Designing a minibinder against a universal stress protein

How does a small helical protein grip a site made largely of loops, where greasy and aromatic side chains are mixed with acids? It has to cover the nonpolar patches without putting charge or bulk where neither fits. The target here is a universal stress protein from Gammaproteobacteria, and the binder has 75 residues.

Target sequence: MTRYRHVLAAVDFSEATDPVAGQALDLARRYEAELTFLHVLEYVPPLDLGYEPVVAPDWLPDEQELLAAARARLEELAGRLGAREAHLRAEWGHPRSDVVRLAEEAGADLIVLGSHGRRGLTRLLGSTADAVLHSARCDVLAVRIG

Starting binder: MSREEILEEFLEEVEDSPSLSRKVRIPLAELLQYFKYLPPDEEAVDNFVEYAAKHGSDPEEARRYASELLEIFRQ

Structure prediction before any mutation:
């Protein structure tokens, strides 16, 4: 019989977020497990600008403002779900690789995520979910949305 | 169409646009992140259009893209 000790929900603030976090919350409570809500902000450097430097305009929020906003969204999510016990993690990174890495660092033995990413249009499986399923060393639950 | 579907089509259109310089595409991507996490507002659109014009992009086209992005996130 599988007994989870730490459930981690990887959320992307899409339409899938509340179902994913809600399922993770339900499972964490049933197993009396720790619960983490994780959001990885996608670091998207200008990959192919070559040698042309680009400085972000002053009117755009900086990395710390976006991180604080993401954490605030996790707090709102936890509030909506009544999940006061949830550990809230917002991190800059690459969702395809860093969800698994951060789950391992946290000691999670179940990762819960949406089966469709923010692009949810055409695929049975989003690119983040696909990467997590191929690389995770713990169980993964893909919550079906629509 | 869902917001995610609309956004995906928008991003494809932006990638295909010949009138947006590479210097402008990065701030547009940053504006996308802004609207993902922070309340969308018209001031950010105005600032983007001014920036795009200074860097040689057509201000009418720049406003079209930024305004469409704003509307996607105001739903």
């Amino acid at each position: 019989m599988t007994r989870y000790r730490h459930v981690l929900a990887a959320v992307d603030f899409s339409e899938a977020t509340d179902p994913v976090a809600g399922q993770a919350l339900d499972l964490a409570r049933r197993y009396e497990a720790e619960l983490t809500f994780l959001h990885v902000l996608e670091y998207v450097p200008p990959l192919d600008l070559g040698y042309e430097p680009v400085v972000a305009p002053d009117w755009l929020p900086d990395e710390q403002e976006l991180l604080a906003a993401a954490r605030a969204r996790l707090e709102e999510l936890a509030g909506r779900l009544g999940a006061r016990e949830a550990h809230l993690r917002a991190e800059w990174g690459h969702p395809r690789s860093d969800v698994v890495r951060l789950a391992e660092e946290a000691g999670a033995d179940l990762i819960v995520l949406g089966s469709h990413g923010r692009r949810g249009l055409t695929r049975l499986l989003g690119s983040t979910a696909d990467a997590v399923l191929h690389s995770a060393r713990c169980d993964v639950l893909a919550v079906r949305i629509g | 169409m869902s917001r995610e579907e609309i956004l995906e089509e928008f991003l494809e259109e932006v990638e295909d646009s010949p009138s947006l310089s590479r210097k402008v595409r990065i701030p547009l991507a940053e504006l996308l992140q802004y609207f993902k996490y922070l309340p969308p507002d018209e001031e950010a659109v105005d600032n983007f259009v001014e920036y795009a014009a200074k860097h040689g992009s057509d201000p009418e086209e720049a406003r079209r893209y930024a305004s469409e992005l704003l509307e996607i996130f105001r739903q």

Nothing is measured in a lab: every structure and outcome is computed. Each variant is compared with the parent, the best design up to that point.

How do Q33L and Y34K together affect binding? Prediction: positively. In the binder's second helix, Q33 hydrogen-bonds to the backbone of target E42 and touches W92, whereas L33 lies against target V44 and L66. K34 keeps the tyrosine's contact with target P61. Binder L11 and L32 also reach target V44, although K23 loses its salt bridge to target E52. Better nonpolar packing may explain the gain, but neither substitution is isolated. This variant becomes the parent.

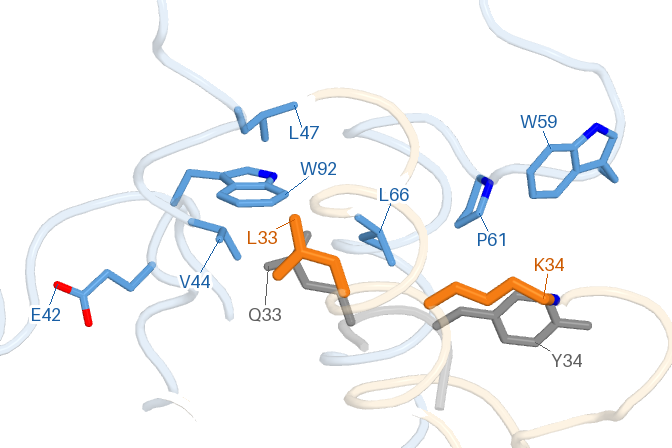
Q33L and Y34K near target E42, V44, P61 and L66, with old side chains gray, new ones orange and target residues blue. Throughout, dashed lines are the polar contacts of just the one model drawn; the description keeps to bonds found in a majority of the models.

Should S2M with Y37R be a priority to make? Prediction: no, binding falls sharply. S2, near the binder's N-terminus, has no lasting target contact. Y37, in the second helix, nestles among target F13, H39, L41, L66 and A70 and hydrogen-bonds to H39. The variant cannot be placed reliably, plausibly because a charged arginine suits this mostly nonpolar pocket poorly. The parent stays.

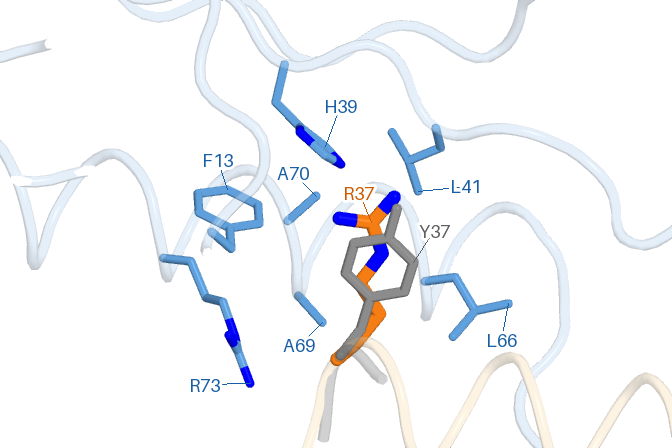
Y37R overlaid on the parent's pose, near target F13, H39, L41 and L66.

What would you expect from A29R with L33W? Prediction: much weaker binding. Binder A29 rests against target V44 and L47, while R29 only grazes V44. W33 still meets target V44 and L66. Both second-helix side chains grow, so crowding is a reasonable guess, though either could be responsible. Neither is kept.

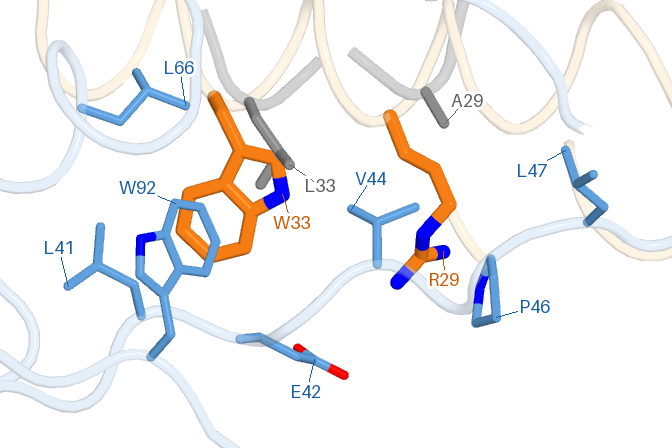
A29R and L33W near target V44, L47 and L66.

Does R22Y bind better or worse than the parent? Prediction: neither, it is about the same. In the second helix, arginine brushes target L49 and Y51, and tyrosine brushes D48 and G50. One faint contact seems as good as another, and R22 stays.

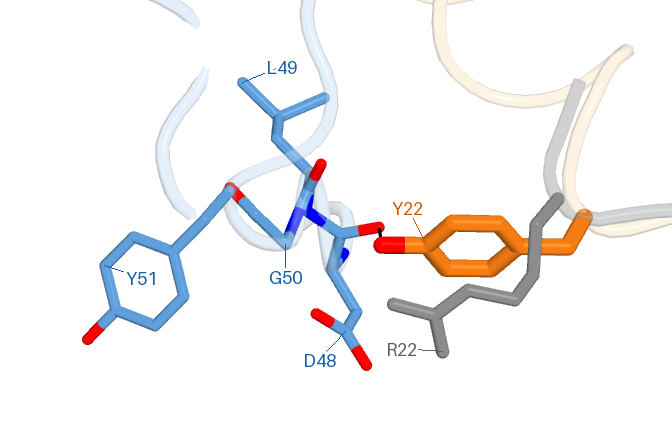
R22Y beside target D48, L49, G50 and Y51.

Is there any benefit from Y37R with F48L? Prediction: none, the pair is a severe liability. Besides removing Y37 from its pocket, it replaces the third-helix ring that lies against target W59. No dependable pose emerges, and the pair is dropped. Both Y37R variants fare badly, which points to the tyrosine, though it is never replaced alone.

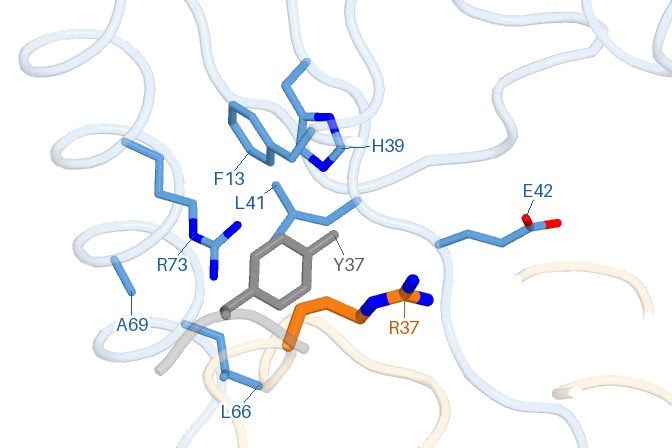
Y37R superimposed on the parent's pose, among target F13, H39, L41 and L66.

How does E15S with N47D compare with the parent? Prediction: it falls far short. First-helix E15 only skims target P46, while third-helix N47 contacts target W59. The variant's placement is uncertain, so contacts cannot explain the loss, although a new acid near an acid-rich target loop may be unwelcome. The parent stands.

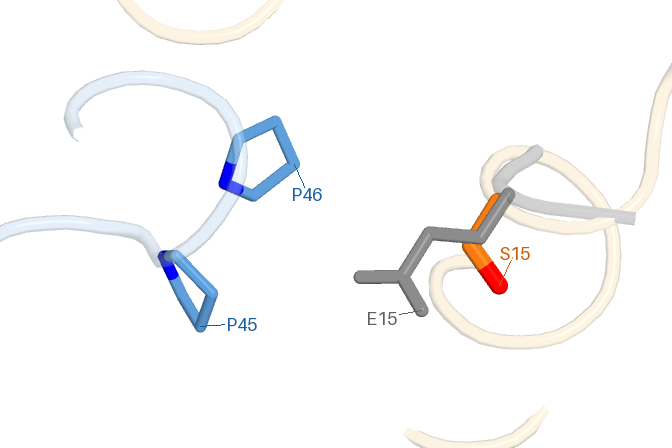
E15S overlaid on the parent's pose, beside target P45 and P46.

How is binding affected by E30V with K36R? Prediction: hardly at all. Both sit in the second helix. V30 keeps the glutamate's contact with target L60 and adds P61. R36 retains the backbone hydrogen bond to target R73, which needs no particular side chain. Neither is adopted.

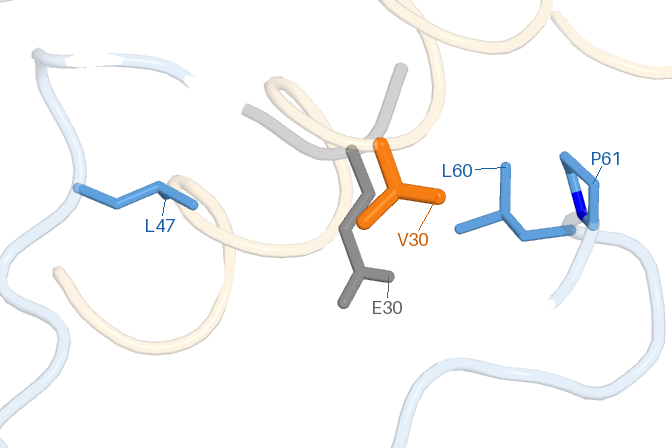
E30V near target L47, L60 and P61.

Is E30K worth prioritizing? Prediction: yes, binding rises. Lysine still lies against target L60 and adds a salt bridge to target E52. Binder I26 gains contacts with target G50 and E52, and binder P27 with target P53. Since valine brought no gain in its pairing, the positive charge probably matters more than simply removing the acid. K30 joins the parent.

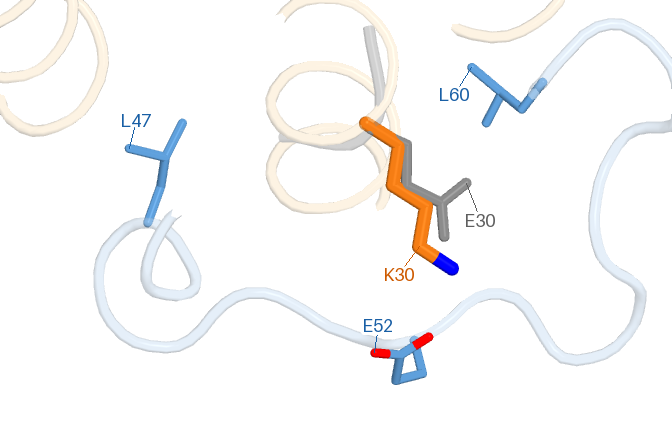
E30K with target L47, E52 and L60.

What should you expect from L28F with L38K? Prediction: far weaker binding. Position 28, in the second helix, has no persistent target contact with either side chain. In the loop after that helix, L38 covers target P61 and A69, but K38 reaches only A69. The binder shifts, and its R22 and I26 lose target Y51. Charge on a nonpolar patch or a ring disturbing the binder's own packing could be the cause. Both are discarded.

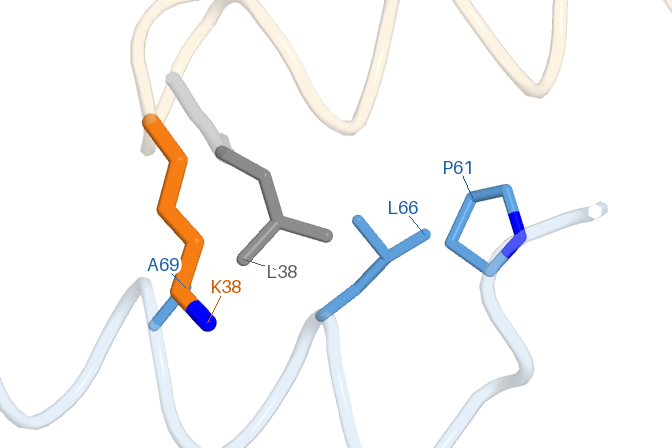
L38K near target P61, L66 and A69.

Does L33F bind better or worse than the parent? Prediction: worse. Phenylalanine keeps target V44 and L66 and adds W92, yet the binder moves and its R22 and I26 again leave target Y51. As may also be true of tryptophan, the ring seems too bulky to seat without a cost elsewhere. L33 remains.

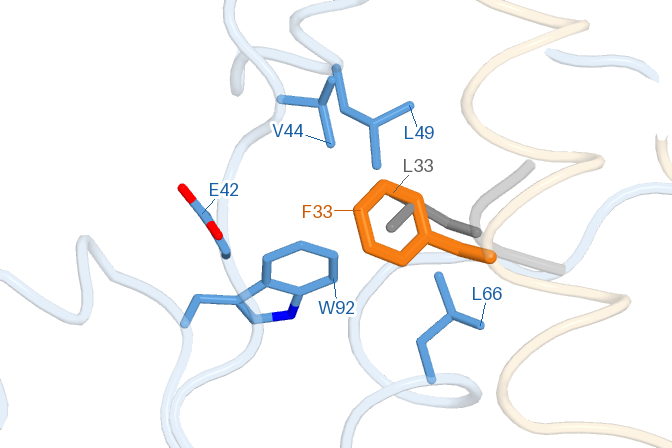
L33F among target V44, L66 and W92.

Any benefit from I26V with A29G? Prediction: yes, binding improves. I26 contacts target G50, Y51 and E52. V26 trades E52 for D48 and forms a backbone-to-backbone hydrogen bond with target L47. G29 has only glancing contact where alanine leaned on target V44, and binder L28 now reaches target L47. Smaller side chains may let the target loop settle closer to the second helix. The pair is carried forward together.

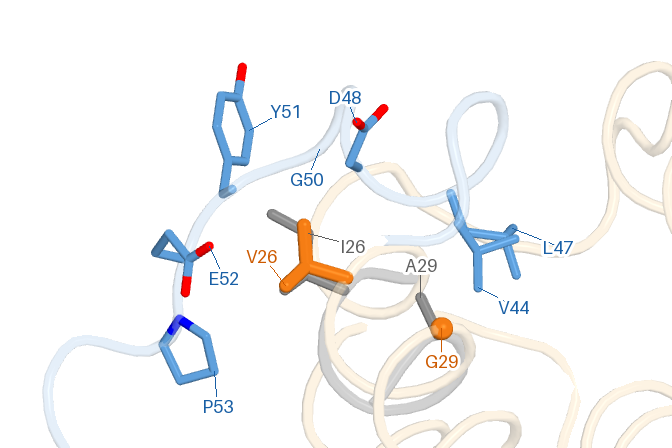
I26V and A29G beside target V44, L47, D48, G50 and Y51.

How does E4S with K36E compare with the parent? Prediction: it falls short. First-helix E4 grazes target S14, a contact that serine gives up. E36 preserves the backbone hydrogen bond to target R73. Farther away, binder V26 loses target D48 and G50, and R22 loses its backbone bond to target Y51. The local contacts do not explain this, and the parent is unchanged.

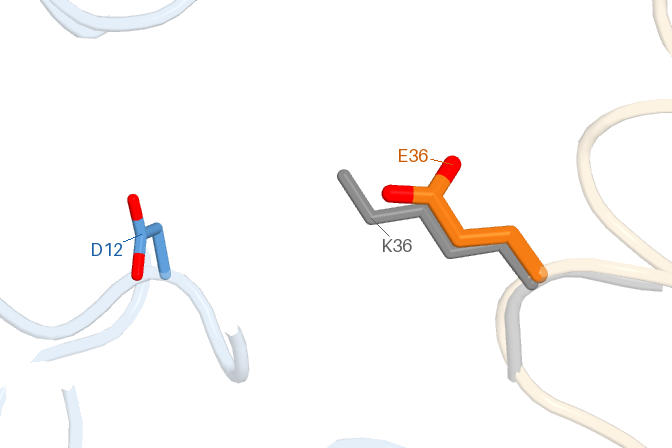
K36E with target D12.

How does R22Y affect binding in the current parent? Prediction: very little. R22 now rests on target Y51, with a hydrogen bond between their backbones. Tyrosine keeps the packing and loses the bond at no evident cost. Arginine is retained.

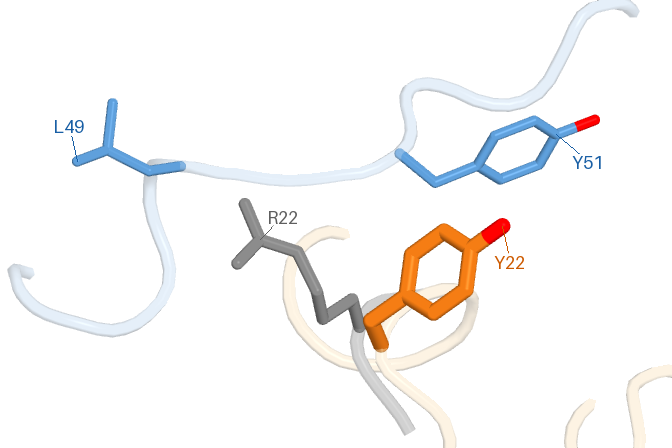
R22Y near target L49 and Y51.

Should L33F with N47D be prioritized? Prediction: no, binding drops steeply. L33 now touches target Y43, V44, L66 and W92, and F33 exchanges V44 for E42. D47 still meets target W59. Binder K30 gains target A56, but R25 and V26 lose target L47 and D48, respectively. L33F was already unfavorable alone, and the acid may add to the damage, though the parents differ. Neither is kept.

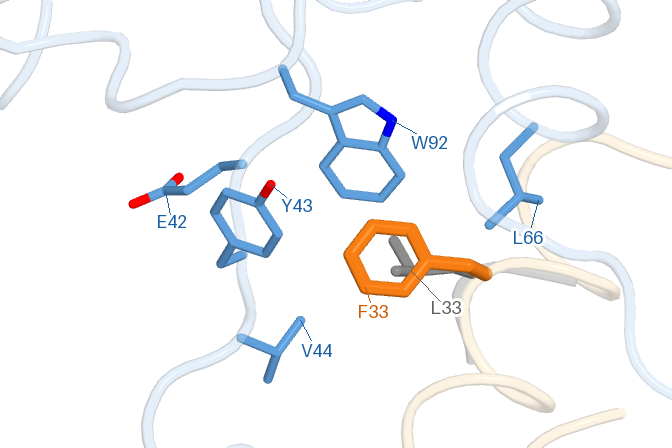
L33F among target E42, Y43, V44, L66 and W92.

What would you expect from P27I with N47K? Prediction: stronger binding. Second-helix P27 touches just target P53, whereas I27 fits among target V54, P57, W59 and L60. K47 maintains the contact with target W59. Binder K23 and V26 gain target V54, while V26 leaves G50 and Y51. Isoleucine plausibly fills a nonpolar hollow, and lysine may suit the loop's overall negative charge. This becomes the parent.

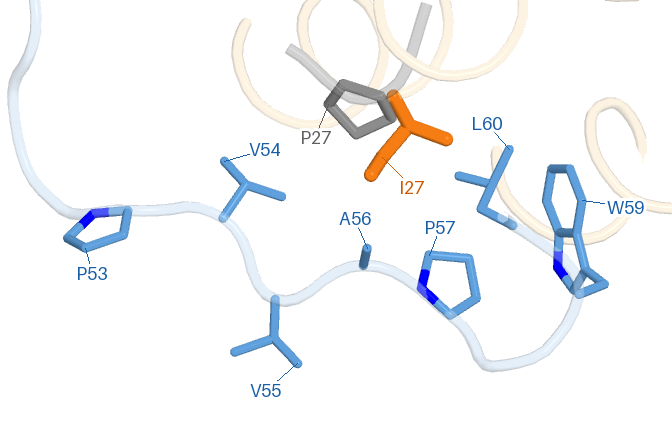
P27I near target P53, V54, P57, W59 and L60.

Does I27P with I72L bind better or worse than the parent? Prediction: worse. Proline holds on to target V54 but loses P57, W59 and L60, and binder K34 also loses target L60. Position 72, in the fourth helix, has no stable target contact either way. The decline with K47 still present supports a role for I27, although I72L could affect the fold. The parent stays.

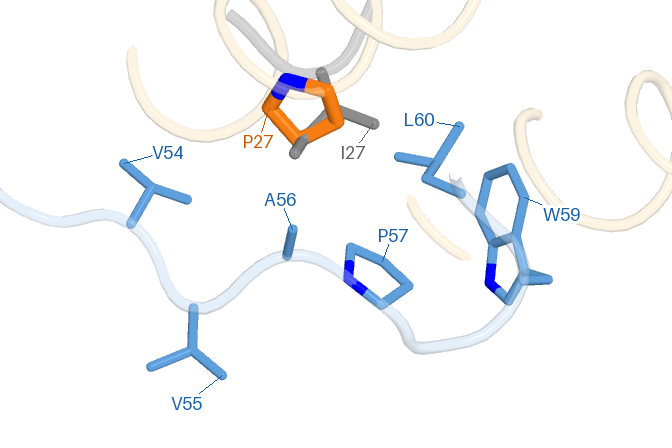
I27P beside target V54, P57, W59 and L60.

The best design overall carries I26V, P27I, A29G, E30K, Q33L, Y34K and N47K. It is predicted to bind far better than the start, with a confidently modelled interface.

Final binder: MSREEILEEFLEEVEDSPSLSRKVRVILGKLLLKFKYLPPDEEAVDKFVEYAAKHGSDPEEARRYASELLEIFRQ

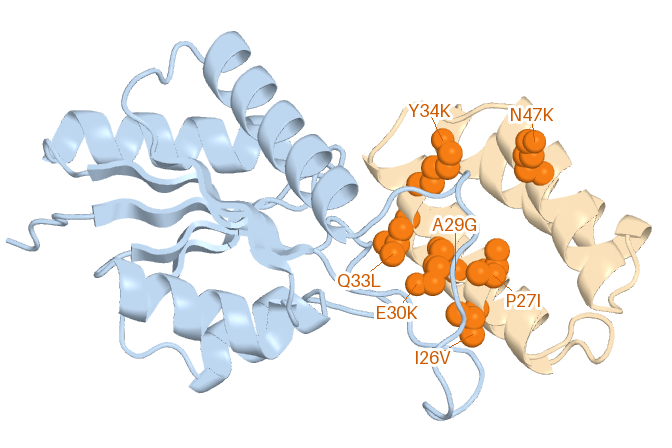
The final complex, with the target pale blue, the binder pale orange and side chains that differ from the start as orange spheres.

So what does this target want? The predictions favor a largely nonpolar face on the binder's second helix: tyrosine at 37 in the pocket around target F13, H39 and L41, leucine at 33 against target V44, L66 and W92, and isoleucine at 27 among target V54, P57, W59 and L60. Binder L38 covers target P61 and A69, while F48 and Y51 in the third helix meet target W59 and P57.

They also favor the small pair V26 and G29, and lysine at 30, although its salt bridge is absent from the final model. Lysines at 34 and 47 appear only with other substitutions, so their own value is uncertain. Position 22 accepts arginine or tyrosine.

The clearest thing the predictions advise against is an aromatic ring at 33. On the evidence of paired substitutions, they also discourage arginine at 29 or 37, lysine at 38, acids at 36 or 47, and proline at 27.